The target was the phosphocarrier protein HPr from Planctomycetota.

Target sequence: MPDDLEQAQREVVITNRQGLHARPVMKFVDLAMQYPCEVSVINGQQRADGKSPMEMMLLVGVPGTRLTLHARGERAAAALEALAQLIDSKFGED

Starting nanobody sequence: QVQLQESGGGLVQAGGSLRLTCALSERTFNIADMGWFRQPPGKEREFVASLIERTGILHYTDSVKGRFTISRDNAENTLYLQMNSLKTEDTAVYYCAALIYDADTGGDFSLYWGQGTQVTVSS

Every structure and every change in binding described here was computed, not measured.

The first mutant was Met34Thr/Ser50Ala. In the starting nanobody, our initial baseline, Met34 of CDR1 only grazed the target's Met54, while Ser50 of CDR2 rested against it. It would seem from the prediction that the pair left affinity lower. No reliable pose emerged, so I can't say which substitution mattered, or why.

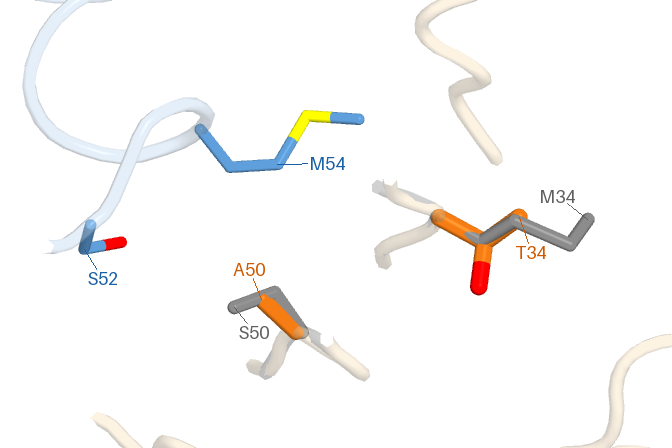
Ser50Ala and Met34Thr, overlaid on the earlier pose near target Ser52 and Met54, with old side chains gray, new ones orange and target residues blue. In every panel, a dashed line is a polar contact in that particular model; only those that persist from model to model count as bonds in the text.

Next came Arg54Ile/Ala97Ile. The nanobody's Arg54, in CDR2, formed a salt bridge with target Asp30, and its Ala97, in CDR3, lay against target Met54. Of the two designs, the better predicted binder was the baseline, by a wide margin. The mutant could not be placed with confidence. A branched isoleucine may have crowded Met54, though the arginine was removed at the same time.

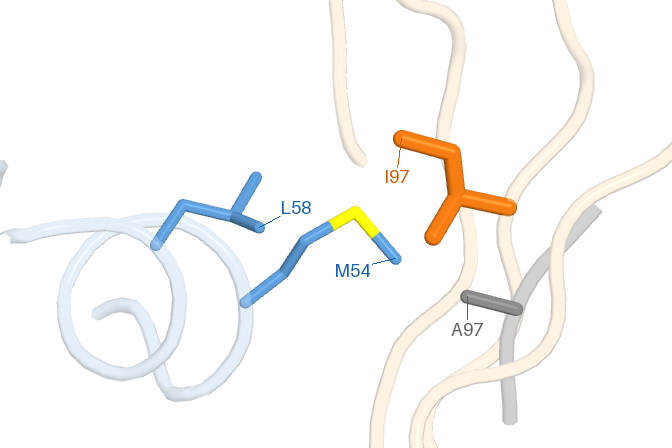
Ala97Ile beside target Met54 and Leu58.

In Gly35Met/Leu111Glu, the original CDR1 glycine brushed target Met54, and the CDR3 leucine packed against both Met54 and Met57 of the target. According to the prediction, this mutant bound far worse than the baseline. There was no trustworthy pose to inspect, but either substitution could have hurt: one added bulk where there had been no side chain, and the other offered a charge to greasy methionines.

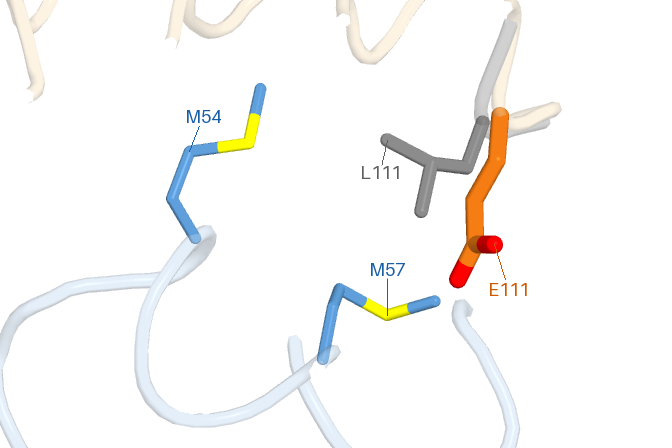
Leu111Glu, overlaid on the earlier pose, with target Met54 and Met57.

Gly35Ala, on its own, added just a methyl group to that same glycine at the edge of target Met54. Its effect on binding was evaluated, and the computed call was strongly unfavorable. Again the pose was uncertain. My inference is that there was no room here, or that the nanobody's backbone needed the conformational freedom of glycine.

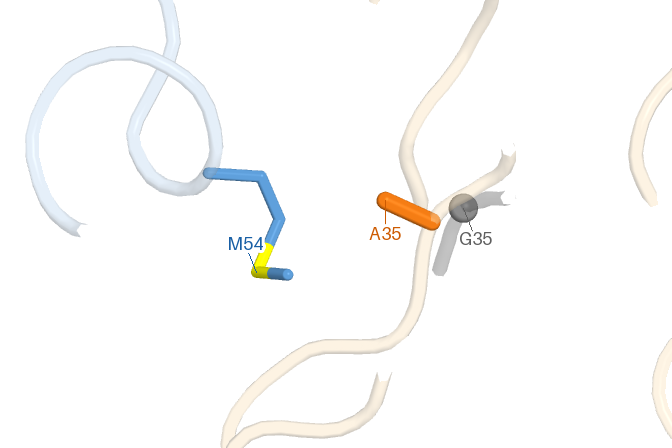
Gly35Ala next to target Met54.

Arg54Asn/Leu111Trp replaced the arginine that paired with target Asp30 and the leucine that lay on target Met54 and Met57. Per the model, binding moved sharply downward from the baseline. With no dependable pose, the cause stayed open. Asparagine could not supply the charge, and tryptophan's double ring may have been too much for the leucine's place.

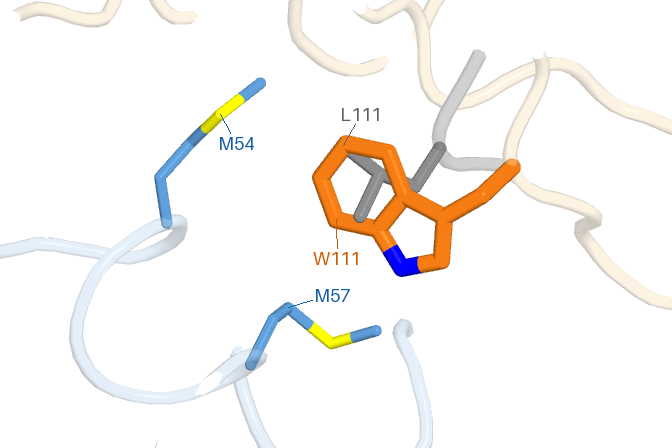
Leu111Trp with target Met54 and Met57.

Leu111Phe changed only that CDR3 leucine on the target's two methionines. Probably, going by the model, it left the nanobody binding more tightly, and this mutant became the baseline. Phenylalanine kept the same partners, Met54 and Met57, while the nanobody's Asp108 lost its hydrogen bond to the backbone of target Arg23. Aromatic rings sit well against methionine sulfur, so better packing plausibly outweighed that loss.

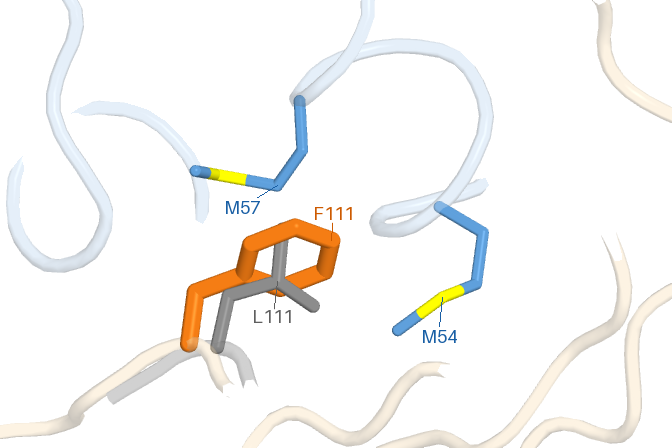
Leu111Phe with target Met54 and Met57.

On that background came Leu99Ile/Phe109Tyr, both in CDR3. Leu99 had touched target Pro53, Met54 and Met57, and Phe109 had touched target Met26. The pair seemed to leave predicted affinity higher, and both were carried forward. Ile99 kept the leucine's partners and added Met26, while Tyr109 spread across target Ala22, Arg23 and Met26. Elsewhere, the nanobody's His59 traded contact with target Ser52 for a hydrogen bond to target Glu55, and its Asp108 came off Arg23. Fuller coverage of the helix around Met26 may explain the gain, though neither substitution can claim it alone.

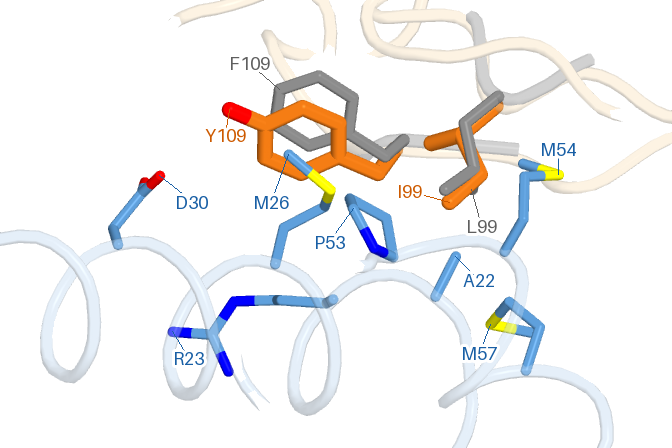
Leu99Ile and Phe109Tyr among target Ala22, Arg23, Met26, Asp30, Pro53, Met54 and Met57.

Ile99Met/Phe111Glu then altered the isoleucine spanning target Met26, Pro53, Met54 and Met57, and the ring that shared the latter two. Between mutant and baseline, the model preferred the baseline by far. The new methionine reached target Ala22 but left Pro53 and Met54, and the glutamate held only Met57. A salt bridge appeared between nanobody Asp108 and target Arg23, yet it evidently could not make up for what was probably the main cost, poorer hydrophobic cover over Met54.

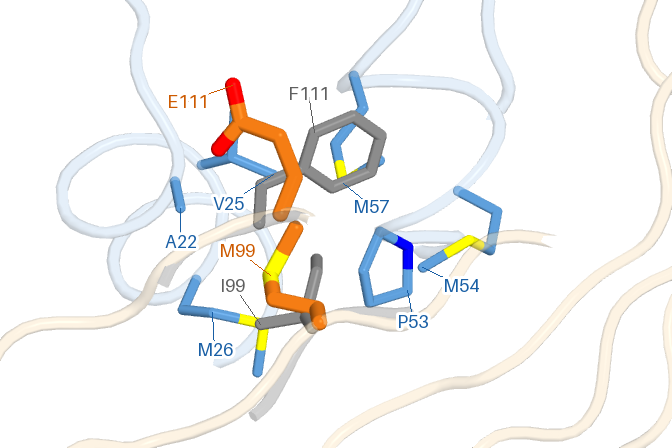
Ile99Met and Phe111Glu among target Ala22, Val25, Met26, Pro53, Met54 and Met57.

Met34Phe/Arg54Lys changed the CDR1 methionine that skimmed target Met54 and the arginine bridged to target Asp30. According to the prediction, it bound about as well as the baseline, which stayed in place. Phe34 remained marginal, and Lys54 scarcely reached Asp30. Notice that the salt bridge went with no clear net cost. That suggests it was dispensable, at least while a positive charge stayed nearby.

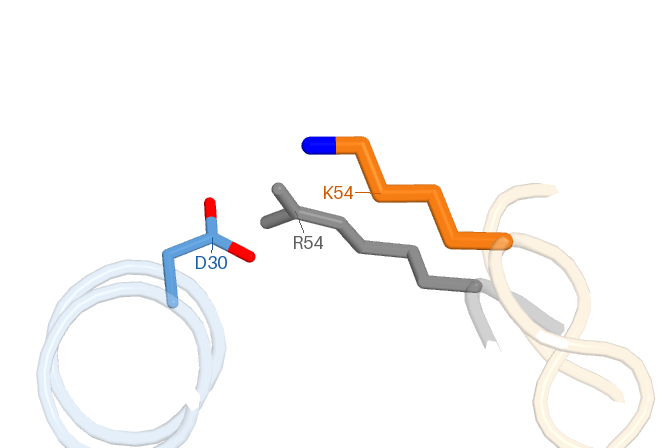
Arg54Lys near target Asp30.

Asn30Arg concerned a CDR1 residue with no consistent contact on the target. When its effect on binding was computed, the call was neutral, and the substitution was not kept. The arginine found no lasting partner either, presumably because this position lay outside the interface.

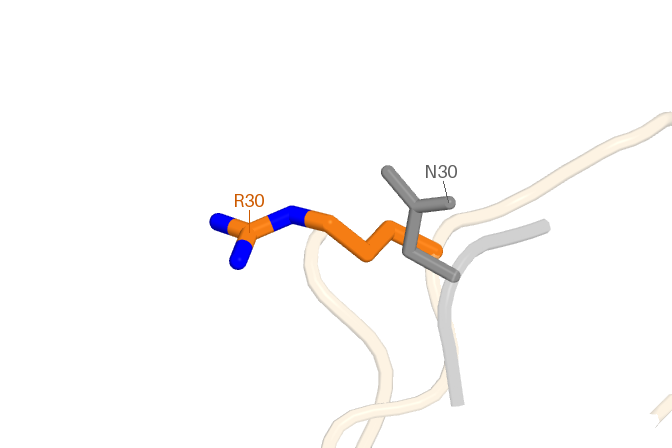
Asn30Arg, with no target residue near enough to draw.

Ala97Phe took a small CDR3 residue, by now only just in touch with target Met54, and gave it a ring. Per the model, binding fell far below the baseline. The phenylalanine did press on Met54, but the whole pose shifted: the nanobody's Phe37 lost target Leu58, and its Phe47 moved from target Glu55 to Leu58. The likely lesson is that the ring took space the target needed, gaining a contact at the expense of the surrounding fit.

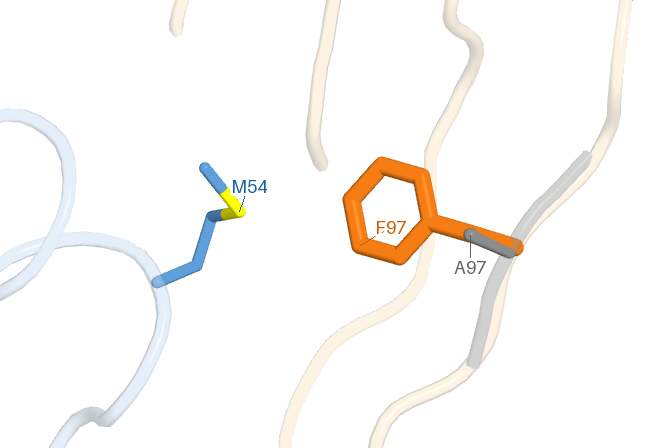
Ala97Phe beside target Met54, with the old binder overlaid on the new pose.

Phe111Trp enlarged the CDR3 ring lying on target Met54 and Met57. In all likelihood, on the computed evidence, it left the nanobody binding much less tightly. Tryptophan kept Met57 but lost Met54, and the nanobody's Ile99 was parted from Met57. Being aromatic was apparently not enough; the side chain also had to fit alongside its neighbors.

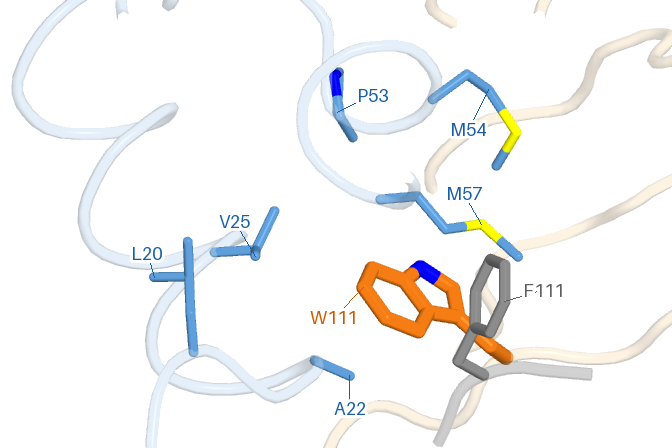
Phe111Trp among target Leu20, Ala22, Val25, Pro53, Met54 and Met57.

Arg54Tyr/Ile99Met replaced the partner of target Asp30 and the isoleucine over target Met26, Pro53, Met54 and Met57. It would seem that this left modelled affinity lower. Tyr54 made no steady contact, and the nanobody's Tyr109 lost target Arg23. Met99 once more moved toward target Ala22, away from Pro53 and Met54. That repetition hints that a compact, branched side chain suited position 99, although methionine was never tried there alone.

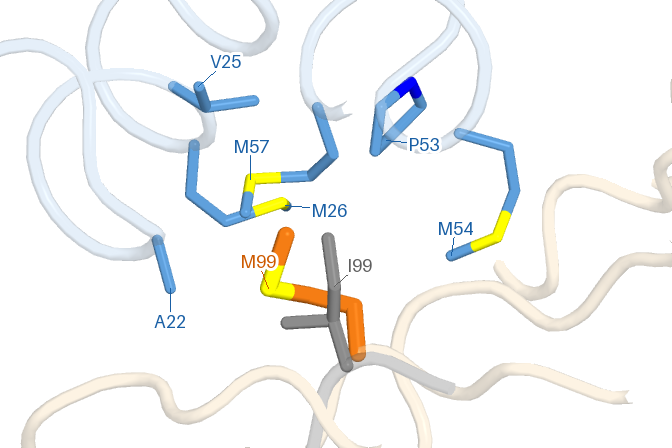
Ile99Met among target Ala22, Val25, Met26, Pro53, Met54 and Met57.

In Thr55Val/Tyr109Asp, the original CDR2 threonine touched target Met33, and the CDR3 tyrosine covered target Ala22, Arg23 and Met26. Of mutant and baseline, the much stronger predicted binder was the baseline. Neither new residue held on to the target. You might have expected aspartate to pair with Arg23, but it did not. Losing the tyrosine's broad surface is a plausible cause, with a possible share from position 55.

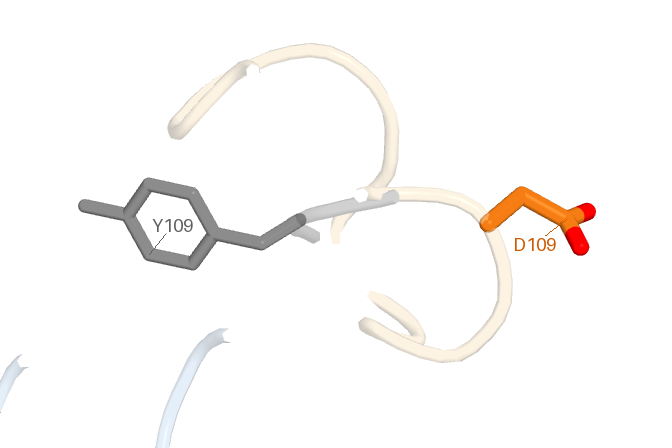
Tyr109Asp, with the old binder overlaid on the new pose and no target residue near enough to draw.

Ile52Tyr/Ile99Trp put aromatics in place of a CDR2 isoleucine on target Ser52 and the CDR3 isoleucine on target Met26, Pro53, Met54 and Met57. The prediction had this mutant binding far worse than the baseline. Yet Tyr52 reached target Met33 and Pro53, and Trp99 added target Ala22 and Val25, plus a hydrogen bond to the Pro53 backbone. Those contacts don't explain the drop. One clue is that the nanobody's Tyr109 lost target Ala22 and Arg23, so the added bulk may have displaced a useful neighbor.

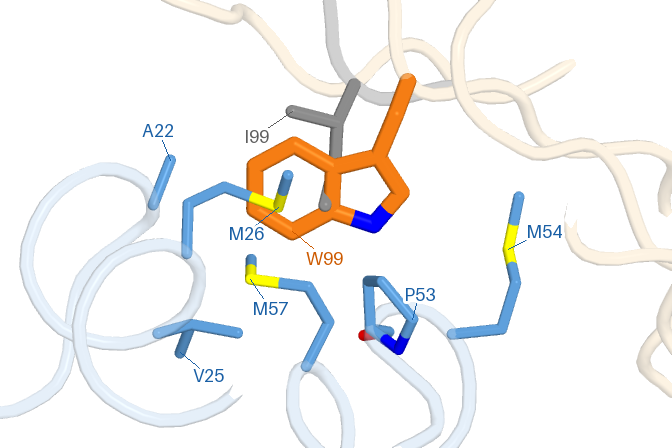
Ile99Trp among target Ala22, Val25, Met26, Pro53, Met54 and Met57.

Met34Tyr/Phe111Met changed the CDR1 residue at the fringe of target Met54 and the ring on target Met54 and Met57. The computed verdict on binding was neutral, so the baseline stood. Tyr34 stayed at the fringe, and Met111 touched both target methionines, although the nanobody's Ile99 lost Met57. A flexible, medium-sized hydrophobe could apparently stand in for phenylalanine, keeping the Met54 contact that tryptophan and glutamate had given up.

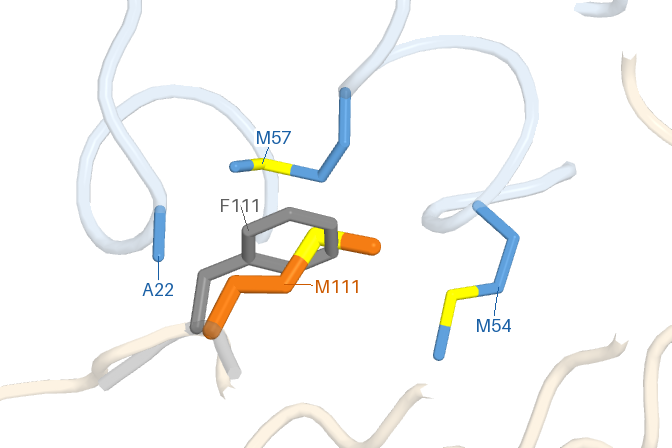
Phe111Met with target Ala22, Met54 and Met57.

Asp33Val/Met34Trp altered adjacent CDR1 residues: the aspartate sat against target Pro53 and Met54, and the methionine hardly met Met54. Per the model, binding moved upward, and the pair joined the baseline. Val33 kept the aspartate's partners and added target Met26, while Trp34 stayed peripheral. The nanobody's His59 gave up target Glu55, hydrogen-bonded to the backbone of target Lys51 and regained target Ser52. Replacing a charge with a hydrophobe on this nonpolar patch is an attractive explanation, but a contribution from the tryptophan cannot be excluded.

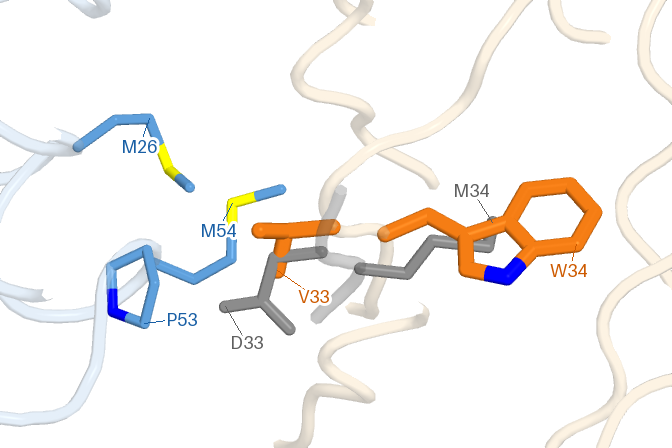
Asp33Val and Met34Trp with target Met26, Pro53 and Met54.

Ala32Thr/Val33Ala, also in CDR1, replaced an alanine that grazed target Met26 and the valine on target Met26, Pro53 and Met54. Probably, by the model's account, it left the nanobody binding just as tightly, and it was not adopted. Ala33 kept only Met54, but Thr32 settled against Met26 and the nanobody's Ile99 picked up Pro53. The neighbors may have covered what the smaller side chain left bare.

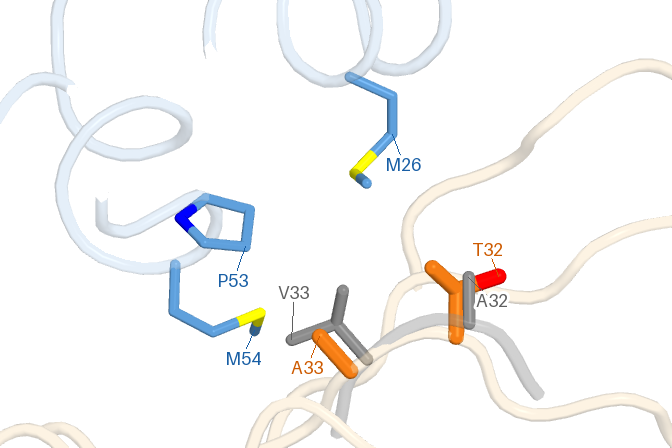
Val33Ala and Ala32Thr with target Met26, Pro53 and Met54.

The best design therefore carried Asp33Val/Met34Trp/Leu99Ile/Phe109Tyr/Leu111Phe. It was predicted to bind far better than the starting nanobody, with a confidently modelled interface.

Final sequence: QVQLQESGGGLVQAGGSLRLTCALSERTFNIAVWGWFRQPPGKEREFVASLIERTGILHYTDSVKGRFTISRDNAENTLYLQMNSLKTEDTAVYYCAAIIYDADTGGDYSFYWGQGTQVTVSS

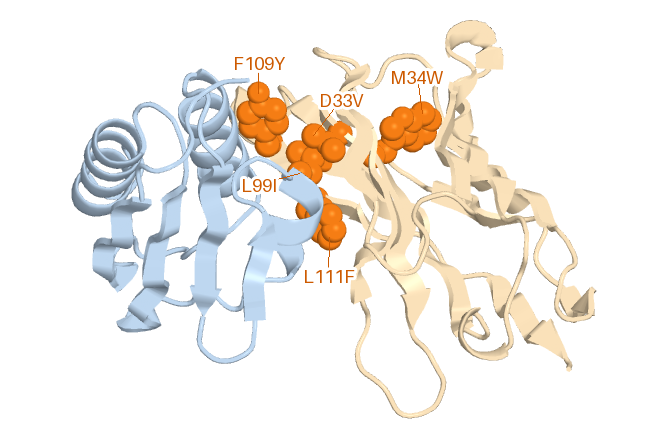
The whole final complex, with the target pale blue, the binder pale orange and the side chains that differ from the start as orange spheres.

So what did this target want? The predictions favored a close hydrophobic fit around its Met54, extending to its Met26, Pro53 and Met57. On the nanobody, that meant a medium-sized hydrophobe at 111, with phenylalanine ahead of leucine and methionine apparently acceptable. It also meant isoleucine at 99 together with tyrosine at 109, and a small nonpolar residue at 33, seen alongside tryptophan at 34. Framework Phe37 and Phe47, never varied, joined Ser50 in surrounding target Met54. Around that core, the nanobody's Ile52 and Ile57 met target Pro53 and Met33 respectively, while its His59 and Arg54 supplied polar contacts, and lysine seemed tolerable in place of the arginine.

The predictions argued against enlarging the nanobody's Gly35 or Ala97, and against tryptophan at 111. On the weaker evidence of paired substitutions, they also disfavored acids at 109 or 111, methionine or tryptophan at 99, and uncharged residues at 54. Above all, they favored side chains that covered the target's methionines while leaving room for Met54.